The target is an RNA-binding protein from Desulfurococcaceae.

Target sequence: MGFVEVVGKNGILVVRPSVNVREDLIGSLVYDSNLRRLGKIVDIIGRVDDPRIIVKLESRDLASTIRDYNVYYEPVKRKGTRKQGGETQ

Starting nanobody, numbered sequentially along its chain: QVQLVESGGALVQPGGSLRLSCAASGFTDDDNSVRWYRQAPGKEREWVAGIIDIIDYLSYEDSVKGRFTISRDDARNTVYLQMNSLKPEDTAVYYCAKRDWSDDTPSKLYWGQGTQVTVSS

Computed backbone of the complex, before any changes:
Amino acid sequence: MGFVEVVGKNGILVVRPSVNVREDLIGSLVYDSNLRRLGKIVDIIGRVDDPRIIVKLESRDLASTIRDYNVYYEPVKRKGTRKQGGETQ
Amino acid sequence: QVQLVESGGALVQPGGSLRLSCAASGFTDDDNSVRWYRQAPGKEREWVAGIIDIIDYLSYEDSVKGRFTISRDDARNTVYLQMNSLKPEDTAVYYCAKRDWSDDTPSKLYWGQGTQVTVSS
């Protein structure tokens, strides 16, 4: 989970994560609180204790439609472990 | 052809200063969001500092905080690392690295060739 800090140019969001971030988040899909798919995580930058997540929107047009700055994402690998209740941590 | 070129590495005495440059070319985005890493002989490459240009976010590893400063020149697609109060333990090859956020393969991290910094009396 995270909060959009900046809606940048060229369809980029900068997101402040609400929980610790793992490197396996790159490539993960990102949704708003209504489960609308916004885009995917393309980068993670910064200190381990204060990182920023970079999201590329599926369309540049989505940038003007963002009203709820809470966003949701899961590690891509997590889907492969659902059967046994595995964790990404 | 994307390219990152580090420069400015030199031999310097303890307490001295250096400014490293990271020049980017061929990237399709205009953002100067880069990281600096360093690698001493026989050690793993370690993160030193990073910048996210569009939010003016600067971050530093604890051992360099207060001594190293990132700055940028957006017009020249260049990021600088000003290194002050250099210590022998700062001796390493310094690399800059960047992802192209407009790239359809966002997991790829591009690296420069590195520049040698040696702090010795």

All structures and binding outcomes described here are computed by a model, and none has been measured.

The first step applies I52M/Y57Q/S59H/W101Y to the starting nanobody, which serves as the template, meaning the best design so far. The variant is far inferior by the score. In the template's CDR2, Ile52 lies against target Ile45, Arg52 and Ile54, while Tyr57 hydrogen-bonds to the backbone of target Asp50. In CDR3, Trp101 covers target Ile12, Val42 and Ile54 and hydrogen-bonds to Asp43. The variant has no reliable placement, so the loss cannot be traced to one contact.

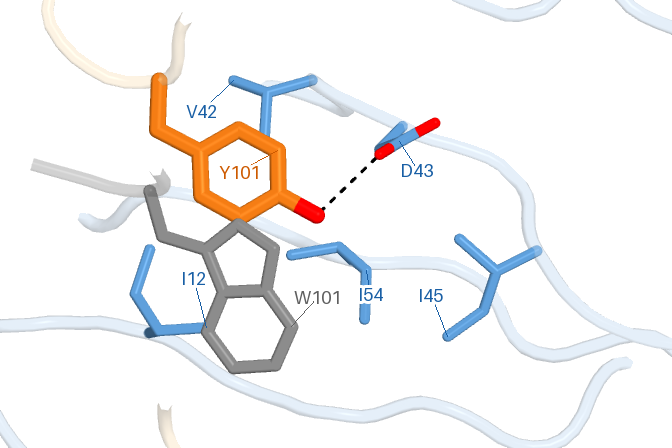
W101Y is shown near target Ile12, Val42, Asp43 and Ile54, with the old side chain gray, the new one orange and target residues blue. Here and below, any dashes link polar atoms that lie close in one sampled model; a bond that most other predictions lack is treated as absent in the text.

I51V/I54L/W101Q/P106F also proves far inferior by the score. Binder Ile54 normally rests on target Val14, whereas Ile51 and Pro106 only graze the surface. Replacing Trp101 with a polar glutamine plausibly leaves a hydrophobic patch uncovered, although no dependable complex emerges to confirm it.

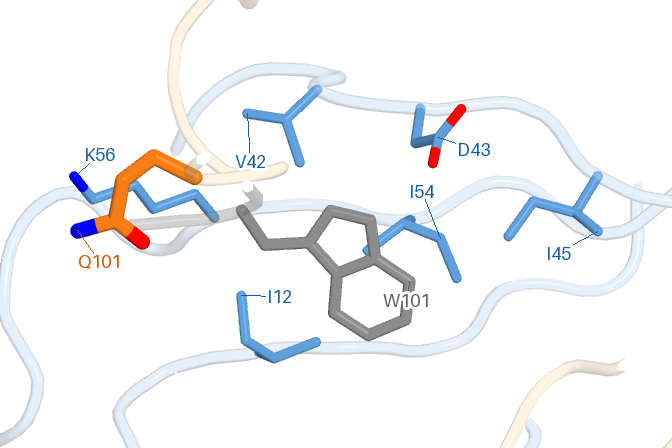
W101Q is overlaid on the template's pose near target Ile12, Val42, Asp43 and Ile54.

With I52V/W101F/P106I/S107T, the design is again far inferior by the score, and its position on the target is uncertain. Valine and phenylalanine stay hydrophobic, but they shrink two side chains that both meet target Ile54. Reduced coverage is one possible cause, though none of the mutations is isolated.

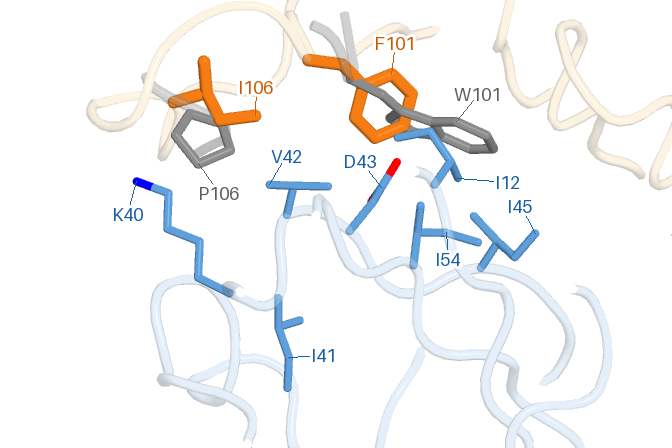
W101F and P106I appear with target Ile12, Lys40, Val42 and Asp43.

The next step, Y57V/S59Y/S102R/P106N, is far inferior by the score and yields no trustworthy pose. Of the residues replaced, only Tyr57 makes substantial contact, lying against target Gly46 and Arg52. Valine lacks both its ring and its hydroxyl. The new Arg102 may also bring a positive charge too near target Lys56.

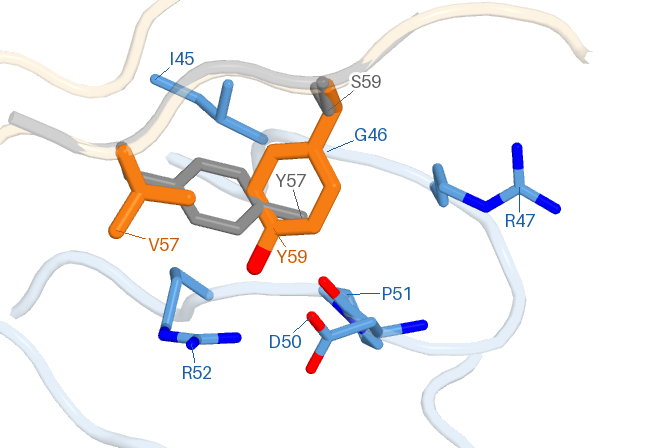
S59Y and Y57V are overlaid on the template's pose beside target Gly46, Arg47, Asp50 and Arg52.

R99W alone gives a far inferior design by the score. In CDR3, Arg99 lies along target Ile26 and forms a salt bridge with target Asp43. Tryptophan is neutral and much wider, so lost charge pairing, crowding or both could explain why the model cannot dock it convincingly.

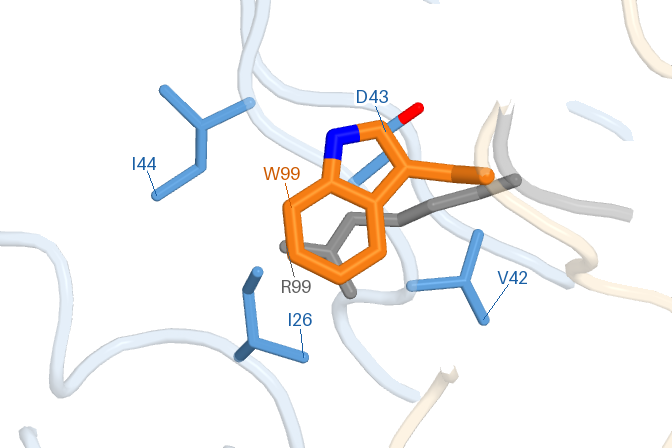
R99W is overlaid on the template's pose near target Ile26 and Asp43.

The combination S33T/D104Y/P106I/K108P is superior by the score. In CDR3, Asp104 only brushes target Lys40, but Tyr104 spreads across target Gly39, Lys40, Lys56, Leu57 and Glu58. Ile106 turns proline's glancing approach to target Ile26, Lys40 and Val42 into real packing. Lysine has a long hydrocarbon stem, so even this charged region can accommodate rings and aliphatic groups.

Binder Trp101 also trades target Val42 for Ile45 and gains a hydrogen bond from its backbone to target Lys56. Thr33 remains marginal and position 108 makes no lasting contact, which suggests that Tyr104 and Ile106 supply the gain without proving it. All four mutations enter the template.

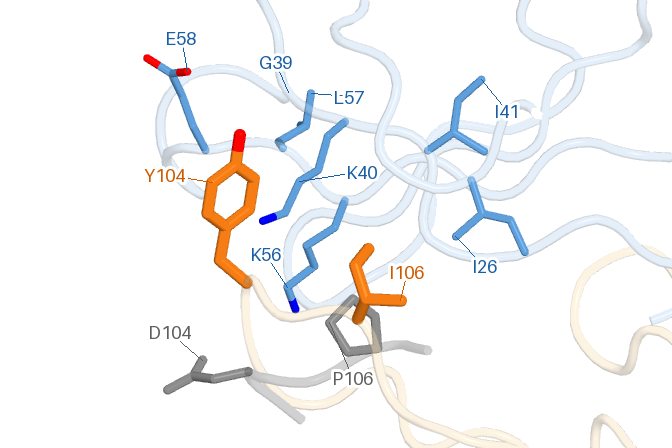
D104Y and P106I are shown with target Ile26, Lys40, Lys56 and Glu58, the old binder overlaid on the new pose.

On this template, D53I is far inferior by the score. Asp53 sits in CDR2 with no persistent target contact, and the variant cannot be placed reliably. The contacts do not explain this result.

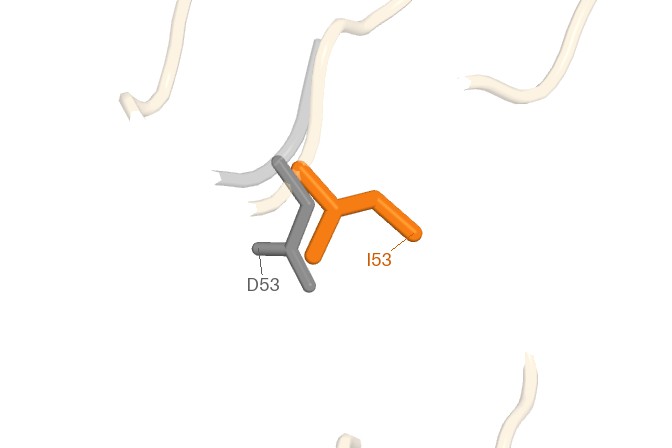
D53I is overlaid on the template's pose, with no target residue close enough to draw.

Another single mutation, R35A, leaves the design far inferior by the score. Arg35 in CDR1 forms a salt bridge with target Asp43 and a hydrogen bond to the backbone of target Ile44. Alanine can make neither, and the pose becomes uncertain. This template appears to depend on that polar anchor.

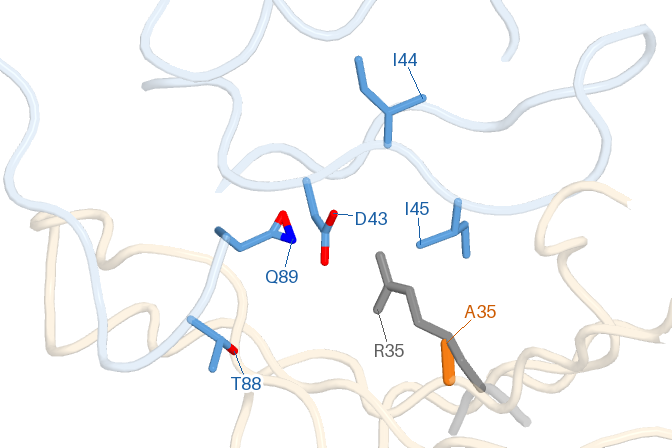
R35A appears beside target Asp43, Ile44 and Ile45.

T33V/I52P/I55R/I106R comes out far inferior by the score, with no credible complex. In the template, Ile55 meets target Val6, Val14 and Arg52, and Ile106 meets target Ile26, Lys40 and Val42. Each site combines hydrophobic residues with a positive charge, probably a poor setting for arginine. Proline at position 52 may additionally distort CDR2.

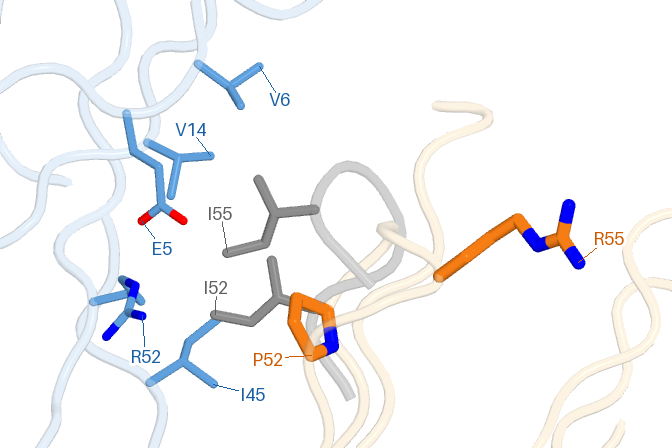
I55R and I52P are overlaid on the template's pose near target Val6, Val14, Ile45 and Arg52.

For S59A/W101F/Y104R/I106V, the result is inferior by the score. Phe101 keeps much of the hydrophobic packing but lacks tryptophan's ring NH and loses the hydrogen bond to target Asp43. Arg104 reaches target Lys56 and bonds to the backbone of Glu58, yet gives up Gly39, Lys40 and Leu57. The shorter Val106 also loses target Lys40. New packing between Ala59 and target Arg47 apparently does not make up for the smaller CDR3 footprint.

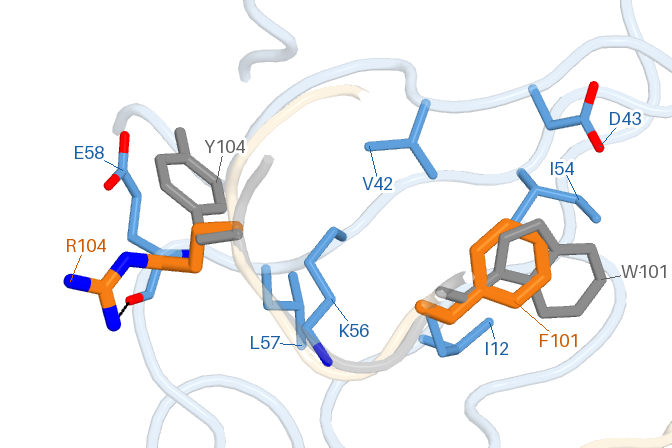
W101F and Y104R are shown with target Ile12, Asp43, Lys56 and Glu58.

The step N32S/R35S/I52V/L58I produces a design that is superior by the score. Ser35 forfeits arginine's bonds to target Asp43 and Ile44, but the nanobody shifts and finds other partners. Binder Thr33 now hydrogen-bonds to target Asp43 and rests on Ile45, and binder Asp31 forms a salt bridge with target Lys56. Val52 meets target Ile54 instead of Ile45 and Arg52, while binder Ile55 leaves target Val6, Val14 and Arg52. Positions 32 and 58 stay out of regular contact.

The contrast with R35A suggests that the arginine is dispensable when other polar contacts replace it, although which mutation drives the shift is unknown. All four are carried forward.

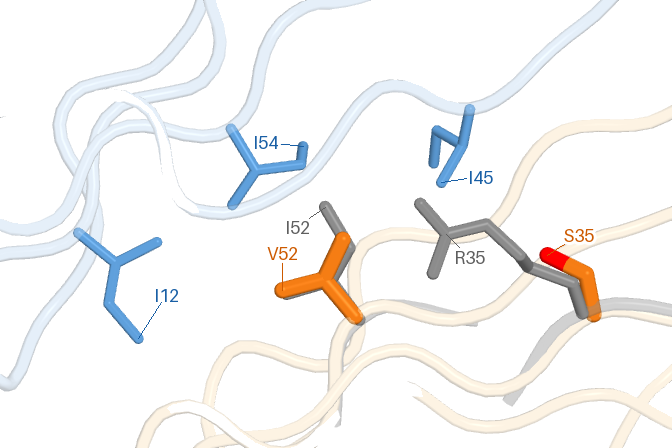
I52V and R35S are shown with target Ile12, Ile45 and Ile54, the old binder overlaid on the new pose.

Against the updated template, S35R/W101F/Y104S/I106P is inferior by the score. Arg35 recovers its bonds to target Asp43 and Ile44, but CDR3 gives up contact. Phe101 no longer covers target Ile54 and Lys56, Ser104 only skims the surface that tyrosine occupies, and Pro106 loses target Lys40. The restored salt bridge seems insufficient to offset that lost packing.

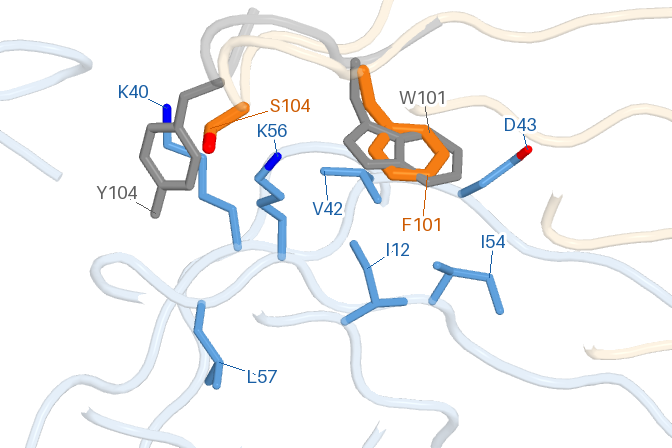
W101F and Y104S appear with target Lys40, Val42, Ile54 and Lys56.

V52W/I55W/S59L/Y104Q is far inferior by the score and has no well-defined pose. In the shifted template, Ile55 fits against target Gly8, Lys9 and Ile12, and Val52 against target Ile54. Two tryptophans may be too bulky for this part of the sheet. Gln104 meanwhile removes the ring that lies on target Lys40, Lys56 and Glu58.

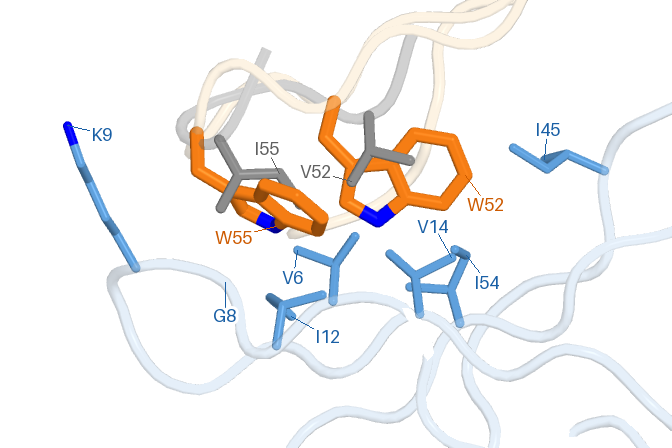
I55W and V52W are shown near target Gly8, Lys9, Ile12 and Ile54.

Introducing T33V/S35A/Y57R/R99Y makes the design far inferior by the score. Valine resembles Thr33 in shape but lacks a hydroxyl to offer target Asp43, and tyrosine cannot reproduce the salt bridges from Arg99 to target Glu23 and Asp43. Arg57 puts a charge where tyrosine covers target Val6, Val14 and Ile45. Any of these could contribute, and the modelled complex is too uncertain to distinguish them.

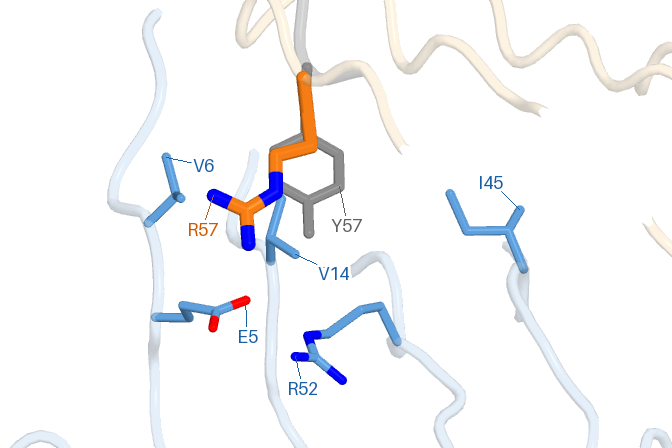
Y57R is overlaid on the template's pose near target Glu5, Val6, Val14 and Ile45.

By the score, D30N/Y104A/I106P/S107T is inferior. Positions 30 and 107 have no stable contact before or after. Ala104 loses tyrosine's packing on target Lys40, Lys56 and Glu58, along with its backbone hydrogen bond to Lys40, and Pro106 retains only target Ile26 and Val42. Since Trp101 is kept here, the result supports the inference that positions 104 and 106 matter, at least as a pair.

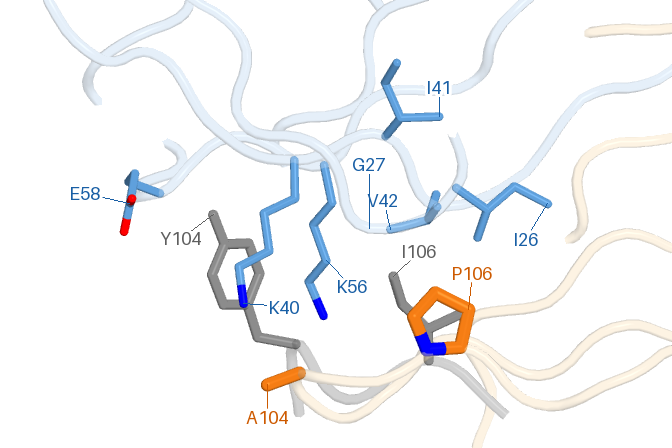
I106P and Y104A appear beside target Ile26, Lys40, Val42 and Lys56.

D53I, tried again on the present template, is superior by the score and is carried forward. Neither aspartate nor isoleucine contacts the target consistently, and the one contact gained is between binder Trp101 and target Ile12. An indirect effect on loop shape is possible, but the contacts do not establish it. Because the same mutation is far inferior on the earlier template, its effect evidently depends on the surrounding sequence.

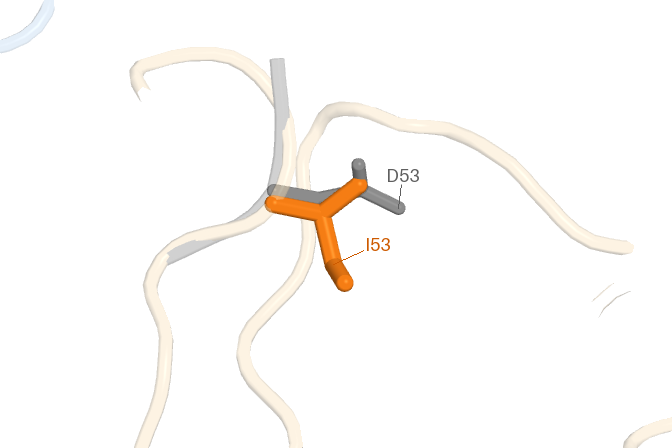
D53I is shown with no target residue close enough to draw.

The variant D31F/I55W/Y104E/I106G is far inferior by the score, and the model finds no reliable placement for it. Phenylalanine cannot replace Asp31 in its hydrogen bond to target Asn10 or its salt bridge with target Lys56. Trp55 may crowd target Gly8 and Lys9, Glu104 substitutes an acid for a ring near target Glu58, and Gly106 has no side chain to pack.

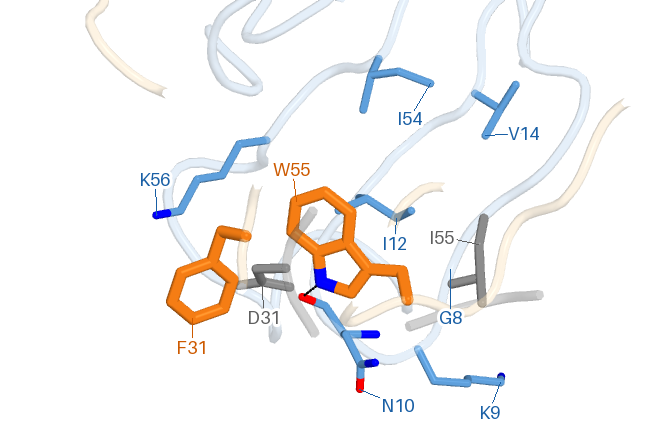
I55W and D31F are shown with target Gly8, Lys9, Asn10 and Lys56.

V34M/S35R/W101F/I106P turns out inferior by the score. Met34 makes no regular contact, and Arg35 again pairs with target Asp43. Phe101 loses packing on target Ile54 and Lys56, though its backbone bonds to the latter. Pro106 lets go of target Lys40, and Tyr104 loses a hydrogen bond to that residue's backbone. Once more, thinner CDR3 contact seems to outweigh an added salt bridge.

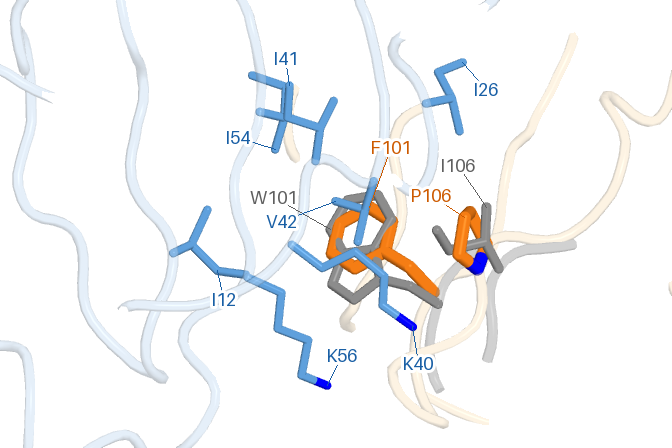
W101F and I106P appear with target Ile26, Lys40, Val42 and Ile54.

On its own, I55Y is far inferior by the score. Tyr55 still meets target Gly8 and Lys9 but exchanges Ile12 for Val6. Neighbouring contacts also disappear: binder Asp31 with target Asn10, binder Ile54 with target Lys9, and binder Tyr57 with target Val6. The larger ring probably unsettles its surroundings, a reading consistent with both variants containing I55W.

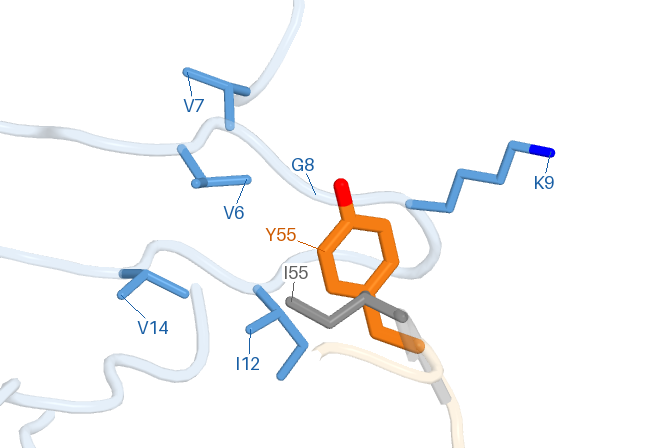
I55Y is shown beside target Val6, Gly8, Lys9 and Ile12.

The best design overall is the template carrying N32S/S33T/R35S/I52V/D53I/L58I/D104Y/P106I/K108P. It is far superior to the starting nanobody by the score, and its interface is predicted with confidence.

Final sequence: QVQLVESGGALVQPGGSLRLSCAASGFTDDDSTVSWYRQAPGKEREWVAGIVIIIDYISYEDSVKGRFTISRDDARNTVYLQMNSLKPEDTAVYYCAKRDWSDYTISPLYWGQGTQVTVSS

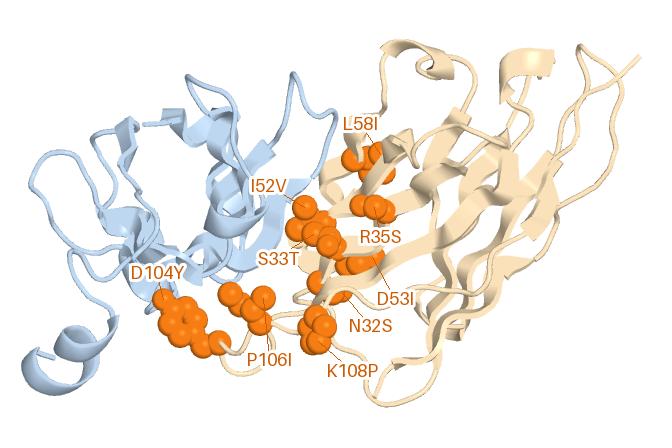
The whole final complex is shown with the target pale blue, the binder pale orange and the side chains that differ from the start as orange spheres.

For this target, the predictions favor broad hydrophobic coverage of the strands. In CDR3, that means tryptophan at 101 over target Ile12, Val42, Ile54 and Lys56, tyrosine at 104 against target Lys40, Lys56 and Glu58, and isoleucine at 106 on target Ile26, Lys40 and Val42. These preferences are inferred from combined mutations. In CDR2, they favor compact aliphatic residues: Val52 on target Ile54, and binder Ile54 and Ile55 around target Lys9 and Ile12. Beside them, the ring of Tyr57 covers target Val6, Val14, Ile45 and Arg52.

The predictions also favor partners for the target's charges. Binder Arg99 and Thr33 offer a positive charge and a hydroxyl to target Asp43, and binder Asp31 engages target Lys56 and Asn10. Framework Asp62 pairs with target Arg47, supported by binder Trp47 and Glu61, although no step tests these three.

The changes to avoid, by these predictions, are an aromatic residue at 55 or 99, and combinations that shrink the side chains at 101, 104 and 106 or put arginine on the hydrophobic patches. Positions 35 and 53 depend on context: Ser35 and Ile53 are favored in the shifted pose, and both need to be reassessed whenever the binder sits differently on the target.